The target was an anti-sigma factor antagonist from Thermodesulfobacteriota.

Target sequence: MDFESKSVGKVVTIKATGRMDAVTAPTFEQECMRWVEKGNVDLIVDFSGLEYISSAGLRIILGVGKKLKAQGGSLTFGGMSAMVKEVFDISGFASIFPVHDSVEAALAAK

Starting nanobody, numbered sequentially along its chain: QVKLEESGGGSVQTGGSLRLTCAASGRTYRIEAMGWFRQAPGKEREFVSGILWDLDNTGYADSVKGRFTISRDNAKNTVDLQMNSLKPEDTAIYYCAAVFVDYSSSPPRYYKYWGQGTQVTVSS

Modelled complex:
């Protein structure tokens, strides 16, 4: 699982490519927390390269979201595939986390 | 074939309660998520409540928080929606939806199914 991360104004964008499962999801958490330790608490996750997410991956996302909220920040998503979006929609994640069609749309909403 | 069957709909007065059940039957892959949506006359279908199957994580629309409770039964492949303190605004057709995952492929495949809906009517 690979990450491309950068600062864009006051937010950080993190592109995650590959599969997010029990083995790889902790590395996503570590990448998020690396930016938080630098003082960044508003993260936009680009899932356009995400092929699959498991229950373990979804659990990690909930945990990261809670940590960011506790620090006055936010976790936002963009670019997810139709299949991943269906899981977010039906599970109620879309009612917890802002979801946009693209990272560009998520940035514009900031 | 996978089928989702809703039951428990009906008519109640304001302040009443109903319990909806959605049962998954047929050849089923692993359930990833199940949830409830509703569509009132002249409105778009909206999310009501959902649950991540293995995590037992629940979500609710703001309009139903504190009044509705979603729960699941792994053994029966069912999800229930307990609806309390019902209001006329809750009148709608309630649809069950589910996402199943097929781990036999790489990457795993997701499949979405909808139930046919059950009417809930809340009178003044």
């Amino acid at each position: 699982m690979d990450f491309e991360s950068k600062s864009v104004g006051k937010v950080v964008t993190i592109k995650a490519t590959g599969r997010m499962d029990a083995v790889t999801a902790p590395t996503f958490e570590q990448e998020c927390m690396r930016w938080v330790e630098k003082g960044n608490v508003d993260l936009i996750v680009d899932f356009s390269g995400l092929e699959y997410i498991s229950s373990a991956g979804l659990r990690i996302i909930l945990g990261v979201g809670k940590k960011l909220k506790a620090q006055g920040g936010s976790l936002t998503f963009g670019g997810m595939s139709a299949m991943v979006k269906e899981v977010f929609d039906i599970s109620g994640f879309a009612s917890i986390f802002p979801v946009h069609d693209s990272v560009e749309a998520a940035l514009a909403a900031k | 074939q996978v089928k989702l069957e809703e039951s428990g709909g009906g008519s109640v007065q304001t302040g009443g309660s109903l319990r909806l059940t959605c049962a998954a039957s047929g050849r089923t892959y692993r359930i990833e998520a199940m949830g409830w949506f509703r569509q009132a006359p002249g409105k778009e279908r909206e999310f009501v409540s959902g649950i991540l199957w293995d995590l037992d994580n629940t979500g609710y629309a703001d309009s139903v928080k504190g009044r509705f409770t979603i729960s699941r039964d792994n053994a029966k492949n069912t999800v229930d929606l307990q609806m309390n303190s019902l209001k006329p605004e809750d009148t709608a057709i309630y649809y069950c939806a589910a996402v199943f995952v097929d781990y036999s492929s790489s990457p795993p495949r997701y499949y979405k199914y909808w139930g046919q809906g059950t009417q809930v009517t809340v009178s003044s």

All structures and binding outcomes here are computer predictions, not measurements.

The first mutant changed the nanobody's G to Q at position 50 in CDR2 and Y to S at position 110 in CDR3, and scored far below the starting design. No reliable binding pose emerged. G50 had grazed target I90 and S91, while Y110 had rested against target Y52, M83 and V87 and hydrogen-bonded to the I53 backbone. Crowding at the glycine or loss of the large ring could each have contributed.

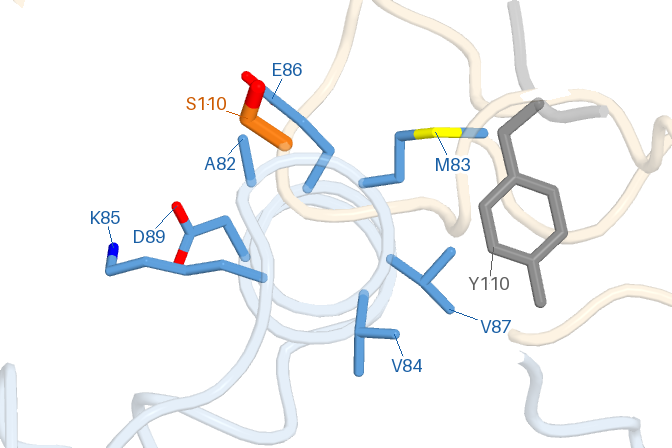
Y to S at position 110, overlaid on the earlier pose near target M83 and V87, with the old side chain gray, the new one orange and target residues blue. Only one of the repeated predictions is pictured each time, with dashes for its possible hydrogen bonds; a bond that most other predictions lack is treated as absent in the text.

Replacing A with M at position 33 in CDR1 and S with T at position 106 in CDR3 also gave a mutant that scored far below the start, with no dependable pose. A33 had nestled against target I90 and S91, possibly leaving too little room for methionine. S106 had only brushed target R19.

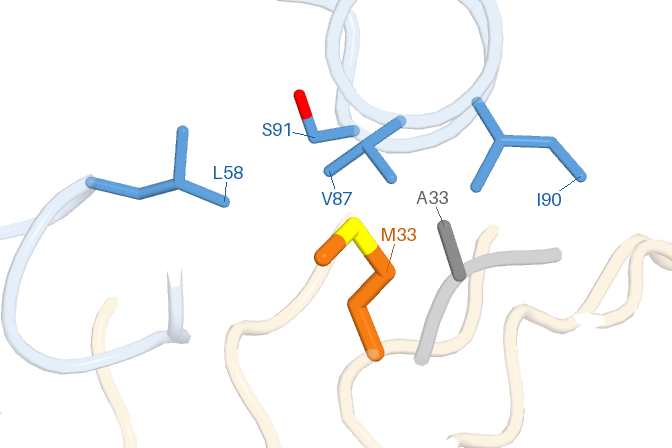
A to M at position 33, with target L58, V87, I90 and S91.

With N to F at position 57 in CDR2 and V to I at position 99 in CDR3, the design scored far above the start. The asparagine had reached only target L62, whereas phenylalanine also covered G92, F93 and I96. Isoleucine kept the contact with target I90 and traded E86 for V87. Both replacements plausibly buried more hydrophobic surface, outweighing lost contacts from binder A33 to target I90 and binder Y103 to target Y52. This mutant became the current lead.

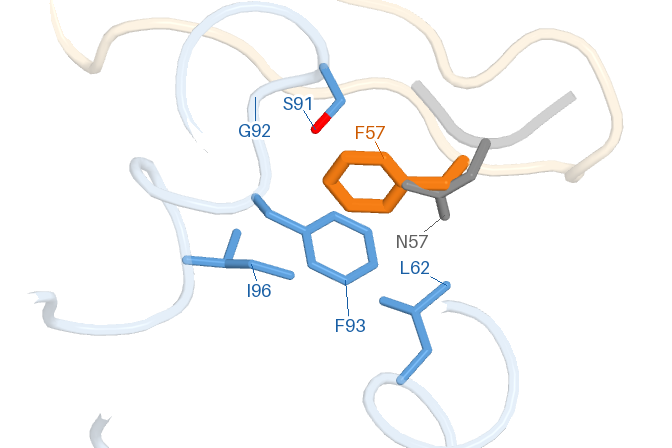
N to F at position 57, with target L62, G92, F93 and I96.

A mutant with L to Y at position 52 and F to P at position 57, both in CDR2, scored far below the current lead. The leucine had lain against target L58, S91 and F93. Tyrosine gave up F93 but reached target V87 and S55, hydrogen-bonding to the latter's backbone. Proline held none of the contacts of F57, and uncovering that hydrophobic patch probably cost more than the new bond returned.

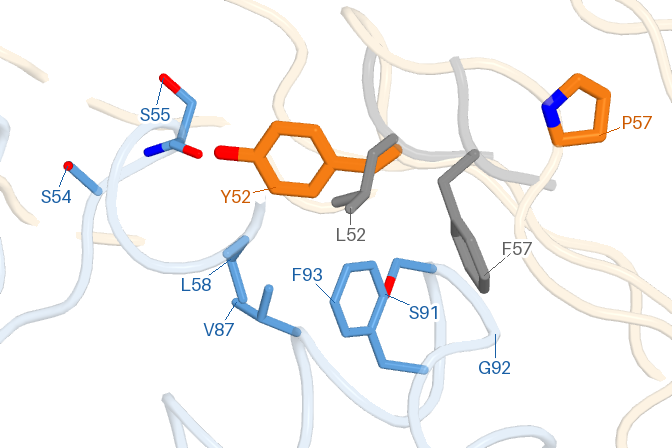
L to Y at position 52 and F to P at position 57, with target S55, L58, S91 and F93.

Next came G to Y at position 35 in CDR1 and D to Q at position 54 in CDR2, which together scored far below the current lead. The complex could not be modelled with confidence. G35 had sat just within reach of target I90, where a ring may not fit. D54 had bonded to target R59 through its backbone, which glutamine could in principle also do.

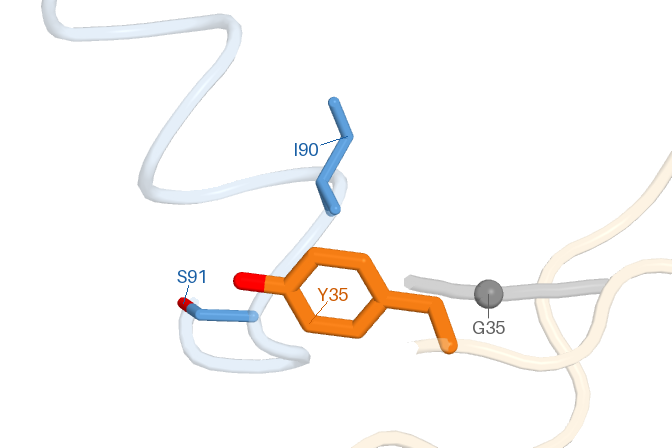
G to Y at position 35, with target I90 and S91.

A single replacement, E to L at position 32 in CDR1, scored above the current lead. The glutamate had hydrogen-bonded to target S55 in the starting design, but by now only skimmed S55 and L58. Leucine settled against target S55 and V87, suggesting that this partly hydrophobic spot preferred a nonpolar group to a poorly paired charge. Binder I99 also gained contact with target E86, and binder S106 and P107 engaged target R19. L32 was carried forward.

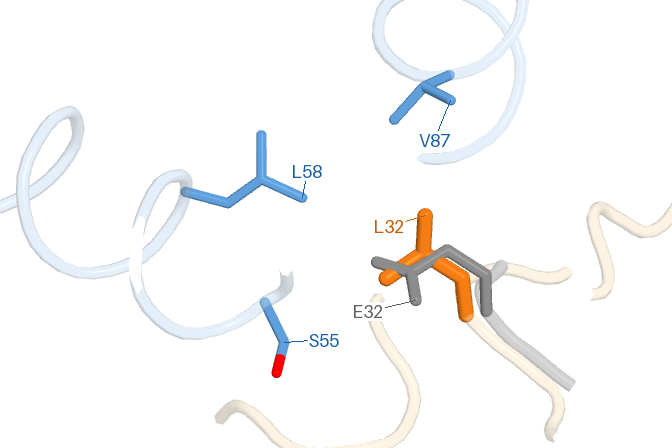
E to L at position 32, with target S55, L58 and V87.

Changing L to H at position 52 and F to V at position 57 produced a mutant that scored about level with the current lead. Histidine left target L58 and F93 but hydrogen-bonded to S55, and its backbone paired with that of target S91. Valine reached the same target residues as phenylalanine had, so a ring appeared not to be essential there. Gains and losses may have cancelled, and the current lead stayed.

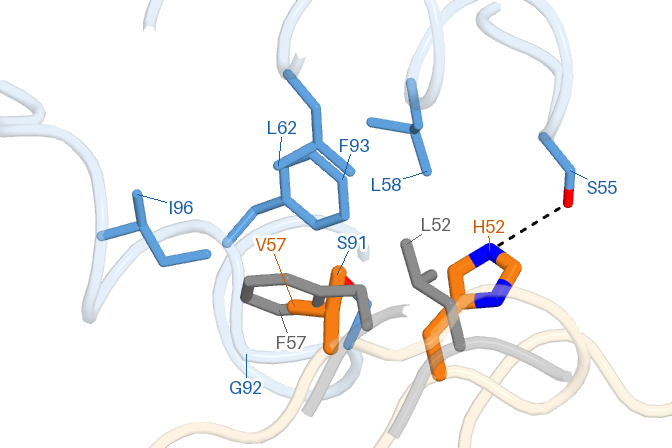
F to V at position 57 and L to H at position 52, with target S55, L62, S91 and F93.

The CDR3 pair of V to F at position 101 and Y to T at position 110 scored below the current lead. Phenylalanine leaned on target Y52 and S54, where valine had scarcely met Y52. Threonine, however, retained only target M83, losing Y52, V87 and the hydrogen bond to the I53 backbone. A short side chain probably could not replace both the tyrosine's broad face and its long reach.

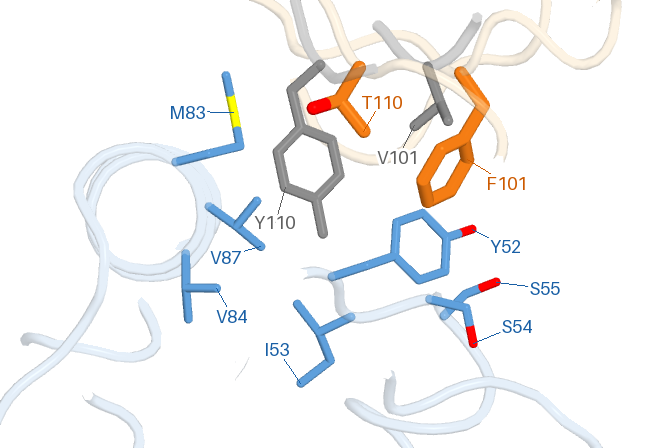
Y to T at position 110 and V to F at position 101, with target Y52, I53, M83 and V87.

When G became L at position 50 and L became N at position 52, the mutant scored far below the current lead. It had no trustworthy pose to inspect. Leucine added bulk where glycine had lightly met target I90, S91 and G92, and asparagine removed a hydrophobic partner for target L58 and F93. Either might have been responsible.

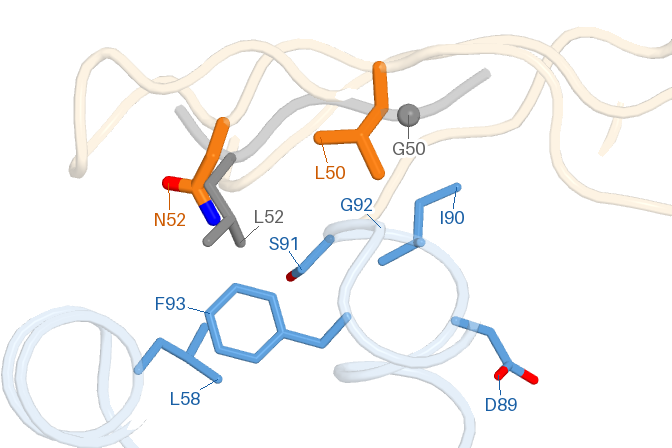
L to N at position 52 and G to L at position 50, with target L58, I90, S91 and F93.

Two CDR2 replacements, D to G at position 54 and L to G at position 55, scored much the same as the current lead, which was kept. Position 54 stayed in faint contact with target R59. Position 55 lost its hold on target L58 and R59, while binder L32 picked up L58. Neither side chain seemed essential.

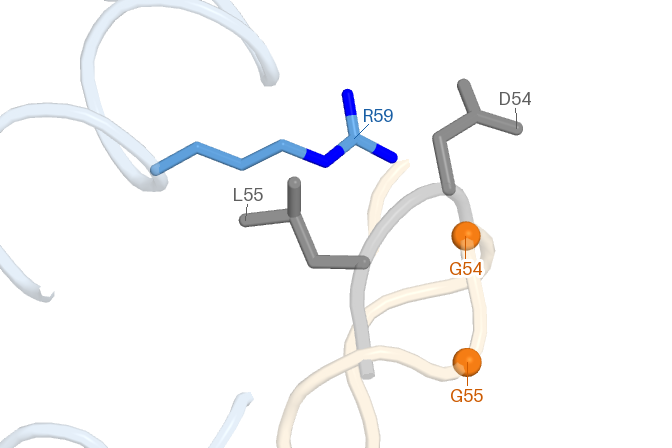
L to G at position 55 and D to G at position 54, near target R59, with the old binder overlaid on the new pose.

Combining F to P at position 57 with I to Y at position 99 gave a design that scored far below the current lead. Tyrosine kept target E86, V87 and I90, added M83 and hydrogen-bonded to E86. Proline touched only target L62, and the binder's contacts with target R19 fell away. The loss around position 57 was a likely cause, although the bulkier residue at 99 could have shared the blame.

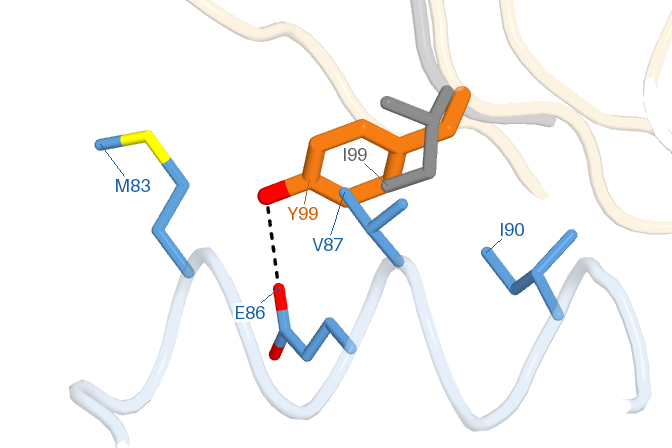
I to Y at position 99, with target M83, E86, V87 and I90.

Another mutant carried F to L at position 57 and P to G at position 108 in CDR3, and scored far below the current lead. Leucine held target L62 and F93 but missed G92 and I96. Glycine only grazed target R19 and Y52, whereas proline had sat against the Y52 ring. Thinner coverage and a more flexible CDR3 may both have mattered.

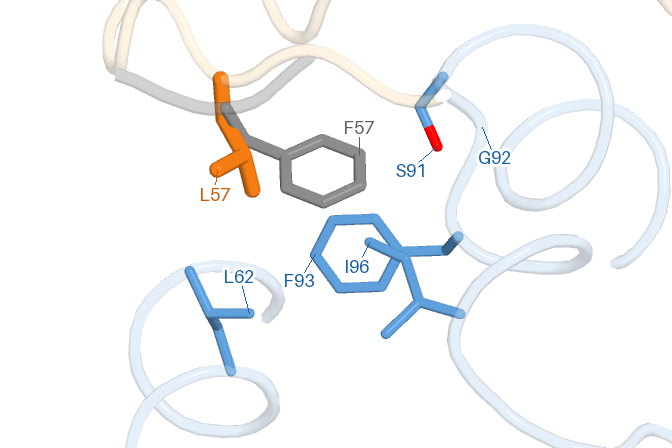
F to L at position 57, with target L62, G92, F93 and I96.

G to R at position 50, together with P to N at position 108, scored far below the current lead. Arginine hydrogen-bonded to the backbone of target S91, and asparagine bonded to target R19 while staying against Y52. Yet binder L52 lost target S91 and F93, and binder L32 lost target V87. The new polar bonds apparently did not repay the disturbed packing.

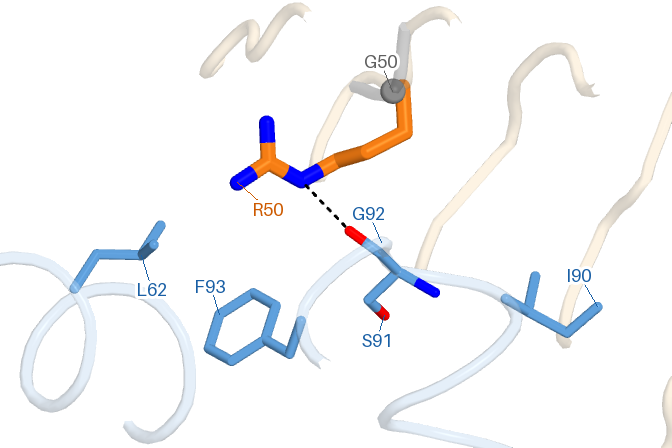
G to R at position 50, near target I90, S91 and G92, with the old binder overlaid on the new pose.

In CDR3, A to D at position 97 and P to I at position 108 yielded a mutant that scored below the current lead. Aspartate still met target I90, as alanine had, but brought its negative charge close to target E86, probably causing repulsion. Isoleucine preserved the contact with target Y52, though it lacked proline's ability to stiffen a loop.

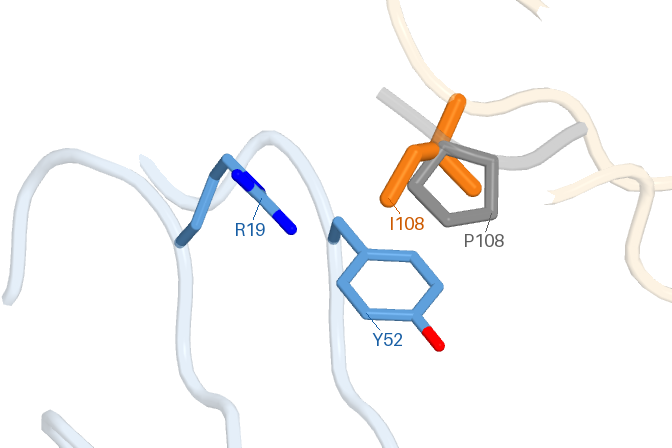
P to I at position 108, with target R19 and Y52.

A mutant bearing A to I at position 98 and Y to S at position 103, both in CDR3, scored on a par with the current lead and was not adopted. The old residues had made only glancing contact with target I90 and Y52, respectively, and the new ones made no lasting contact. Little seemed to depend on either side chain.

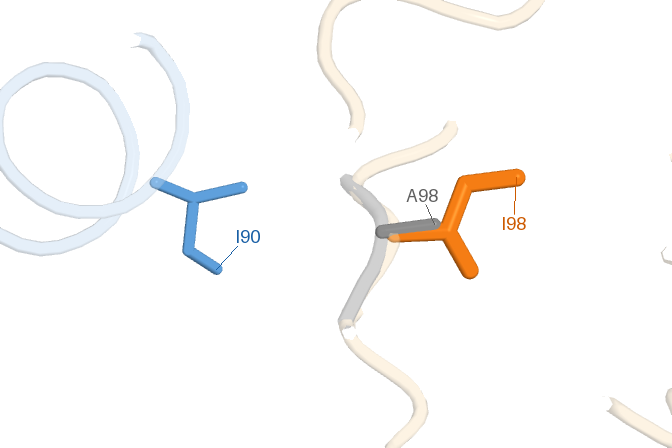
A to I at position 98, with target I90.

With L to F at position 52 and L to V at position 55, the design scored above the current lead. Phenylalanine kept the leucine's partners, target L58, S91 and F93, and may have filled the space between them better. Valine stayed against target R59 and exchanged L58 for S55. Binder L32 gained target L58, and the backbone of binder D54 bonded to target R59. Their separate effects were unknown, and both replacements were carried forward.

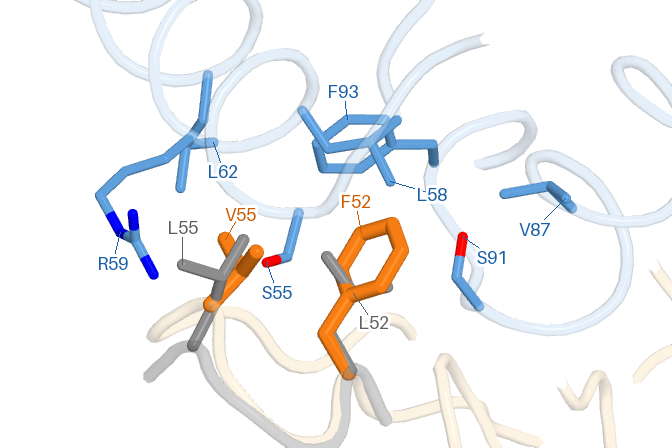
L to F at position 52 and L to V at position 55, with target S55, L58, R59 and F93.

The pairing of G to Q at position 50 with I to F at position 99 scored far below the current lead. Phenylalanine met the same target residues as isoleucine, E86, V87 and I90, while glutamine pressed against target S91. The pose shifted, and the backbone hydrogen bond between binder I51 and target S91 was lost, consistent with crowding at position 50.

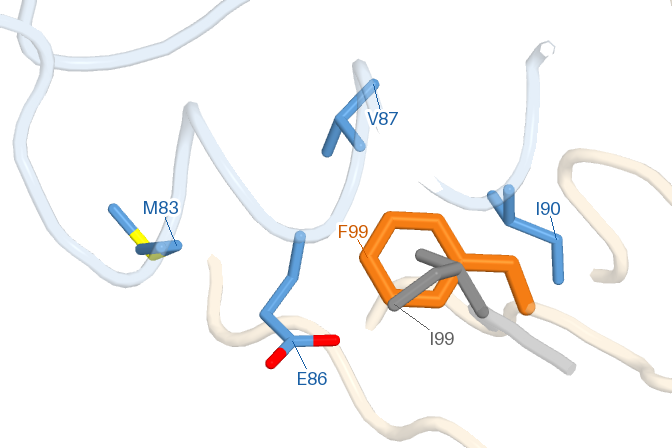
I to F at position 99, with target M83, E86, V87 and I90.

On its own, G to A at position 50 scored far below the current lead. Alanine contacted target S91, but the binder lost its backbone bonds from I51 to target S91 and from D54 to target R59, and L32 left target L58. Even a methyl group appeared to disrupt the close approach of CDR2, which fitted the result of every other mutant at this position.

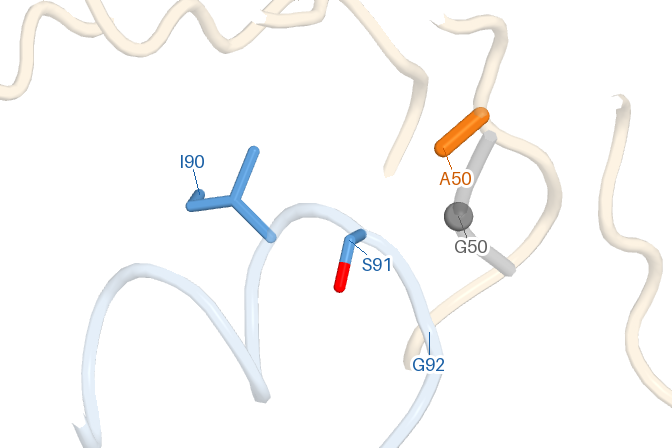
G to A at position 50, with target I90, S91 and G92.

Exchanging V for I at position 101 and R for V at position 109, both in CDR3, gave a mutant that scored roughly even with the current lead. Isoleucine touched target Y52 more lightly than valine had, and position 109 had no steady partner before or after. Both looked peripheral, and the current lead was retained.

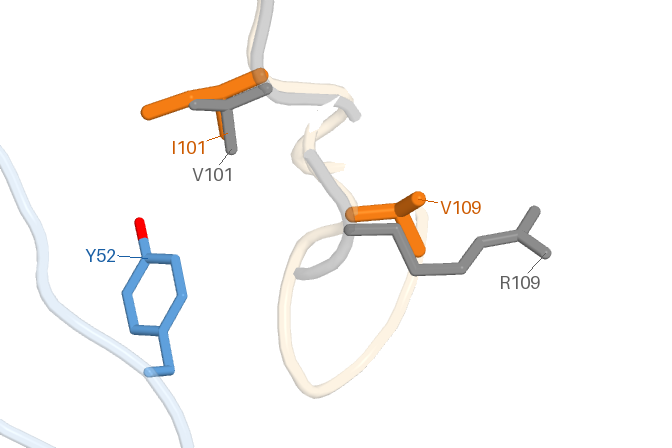
V to I at position 101 and R to V at position 109, with target Y52.

The best design overall scored far above the start and had a confidently predicted interface. It carried E to L at position 32, L to F at 52, L to V at 55, N to F at 57 and V to I at 99.

Final sequence: QVKLEESGGGSVQTGGSLRLTCAASGRTYRILAMGWFRQAPGKEREFVSGIFWDVDFTGYADSVKGRFTISRDNAKNTVDLQMNSLKPEDTAIYYCAAIFVDYSSSPPRYYKYWGQGTQVTVSS

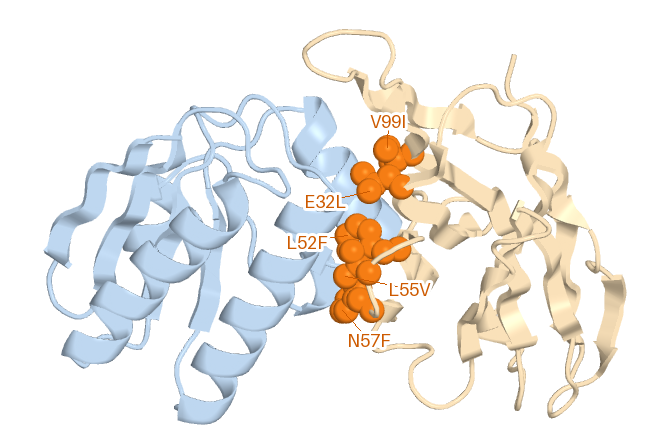
The final complex, with the target pale blue, the binder pale orange and side chains that differ from the start as orange spheres.

For this target, the predictions favored hydrophobic coverage of a largely helical surface. Binder F52 and F57 covered target L58, L62, F93 and I96, while L32 and I99 flanked target V87. Of these, only the leucine's benefit was shown in isolation, and H52 with V57 was a tolerated alternative. Binder Y110 offered a ring and a hydrogen bond around target Y52 and I53, P108 rested on that same target tyrosine, and K112 formed a salt bridge with target E86. Positions 98, 101, 103 and 109 appeared more forgiving.

The clearest preference was for glycine at binder position 50, which seemed to let the backbone of binder I51 pair with target S91. On the evidence of paired replacements, the predictions also argued against bulk at positions 33 and 35, proline at 57, rings at 99, small residues at 110, losing the proline at 108 and placing an acid near target E86. New hydrogen bonds did not reliably make up for lost hydrophobic contact.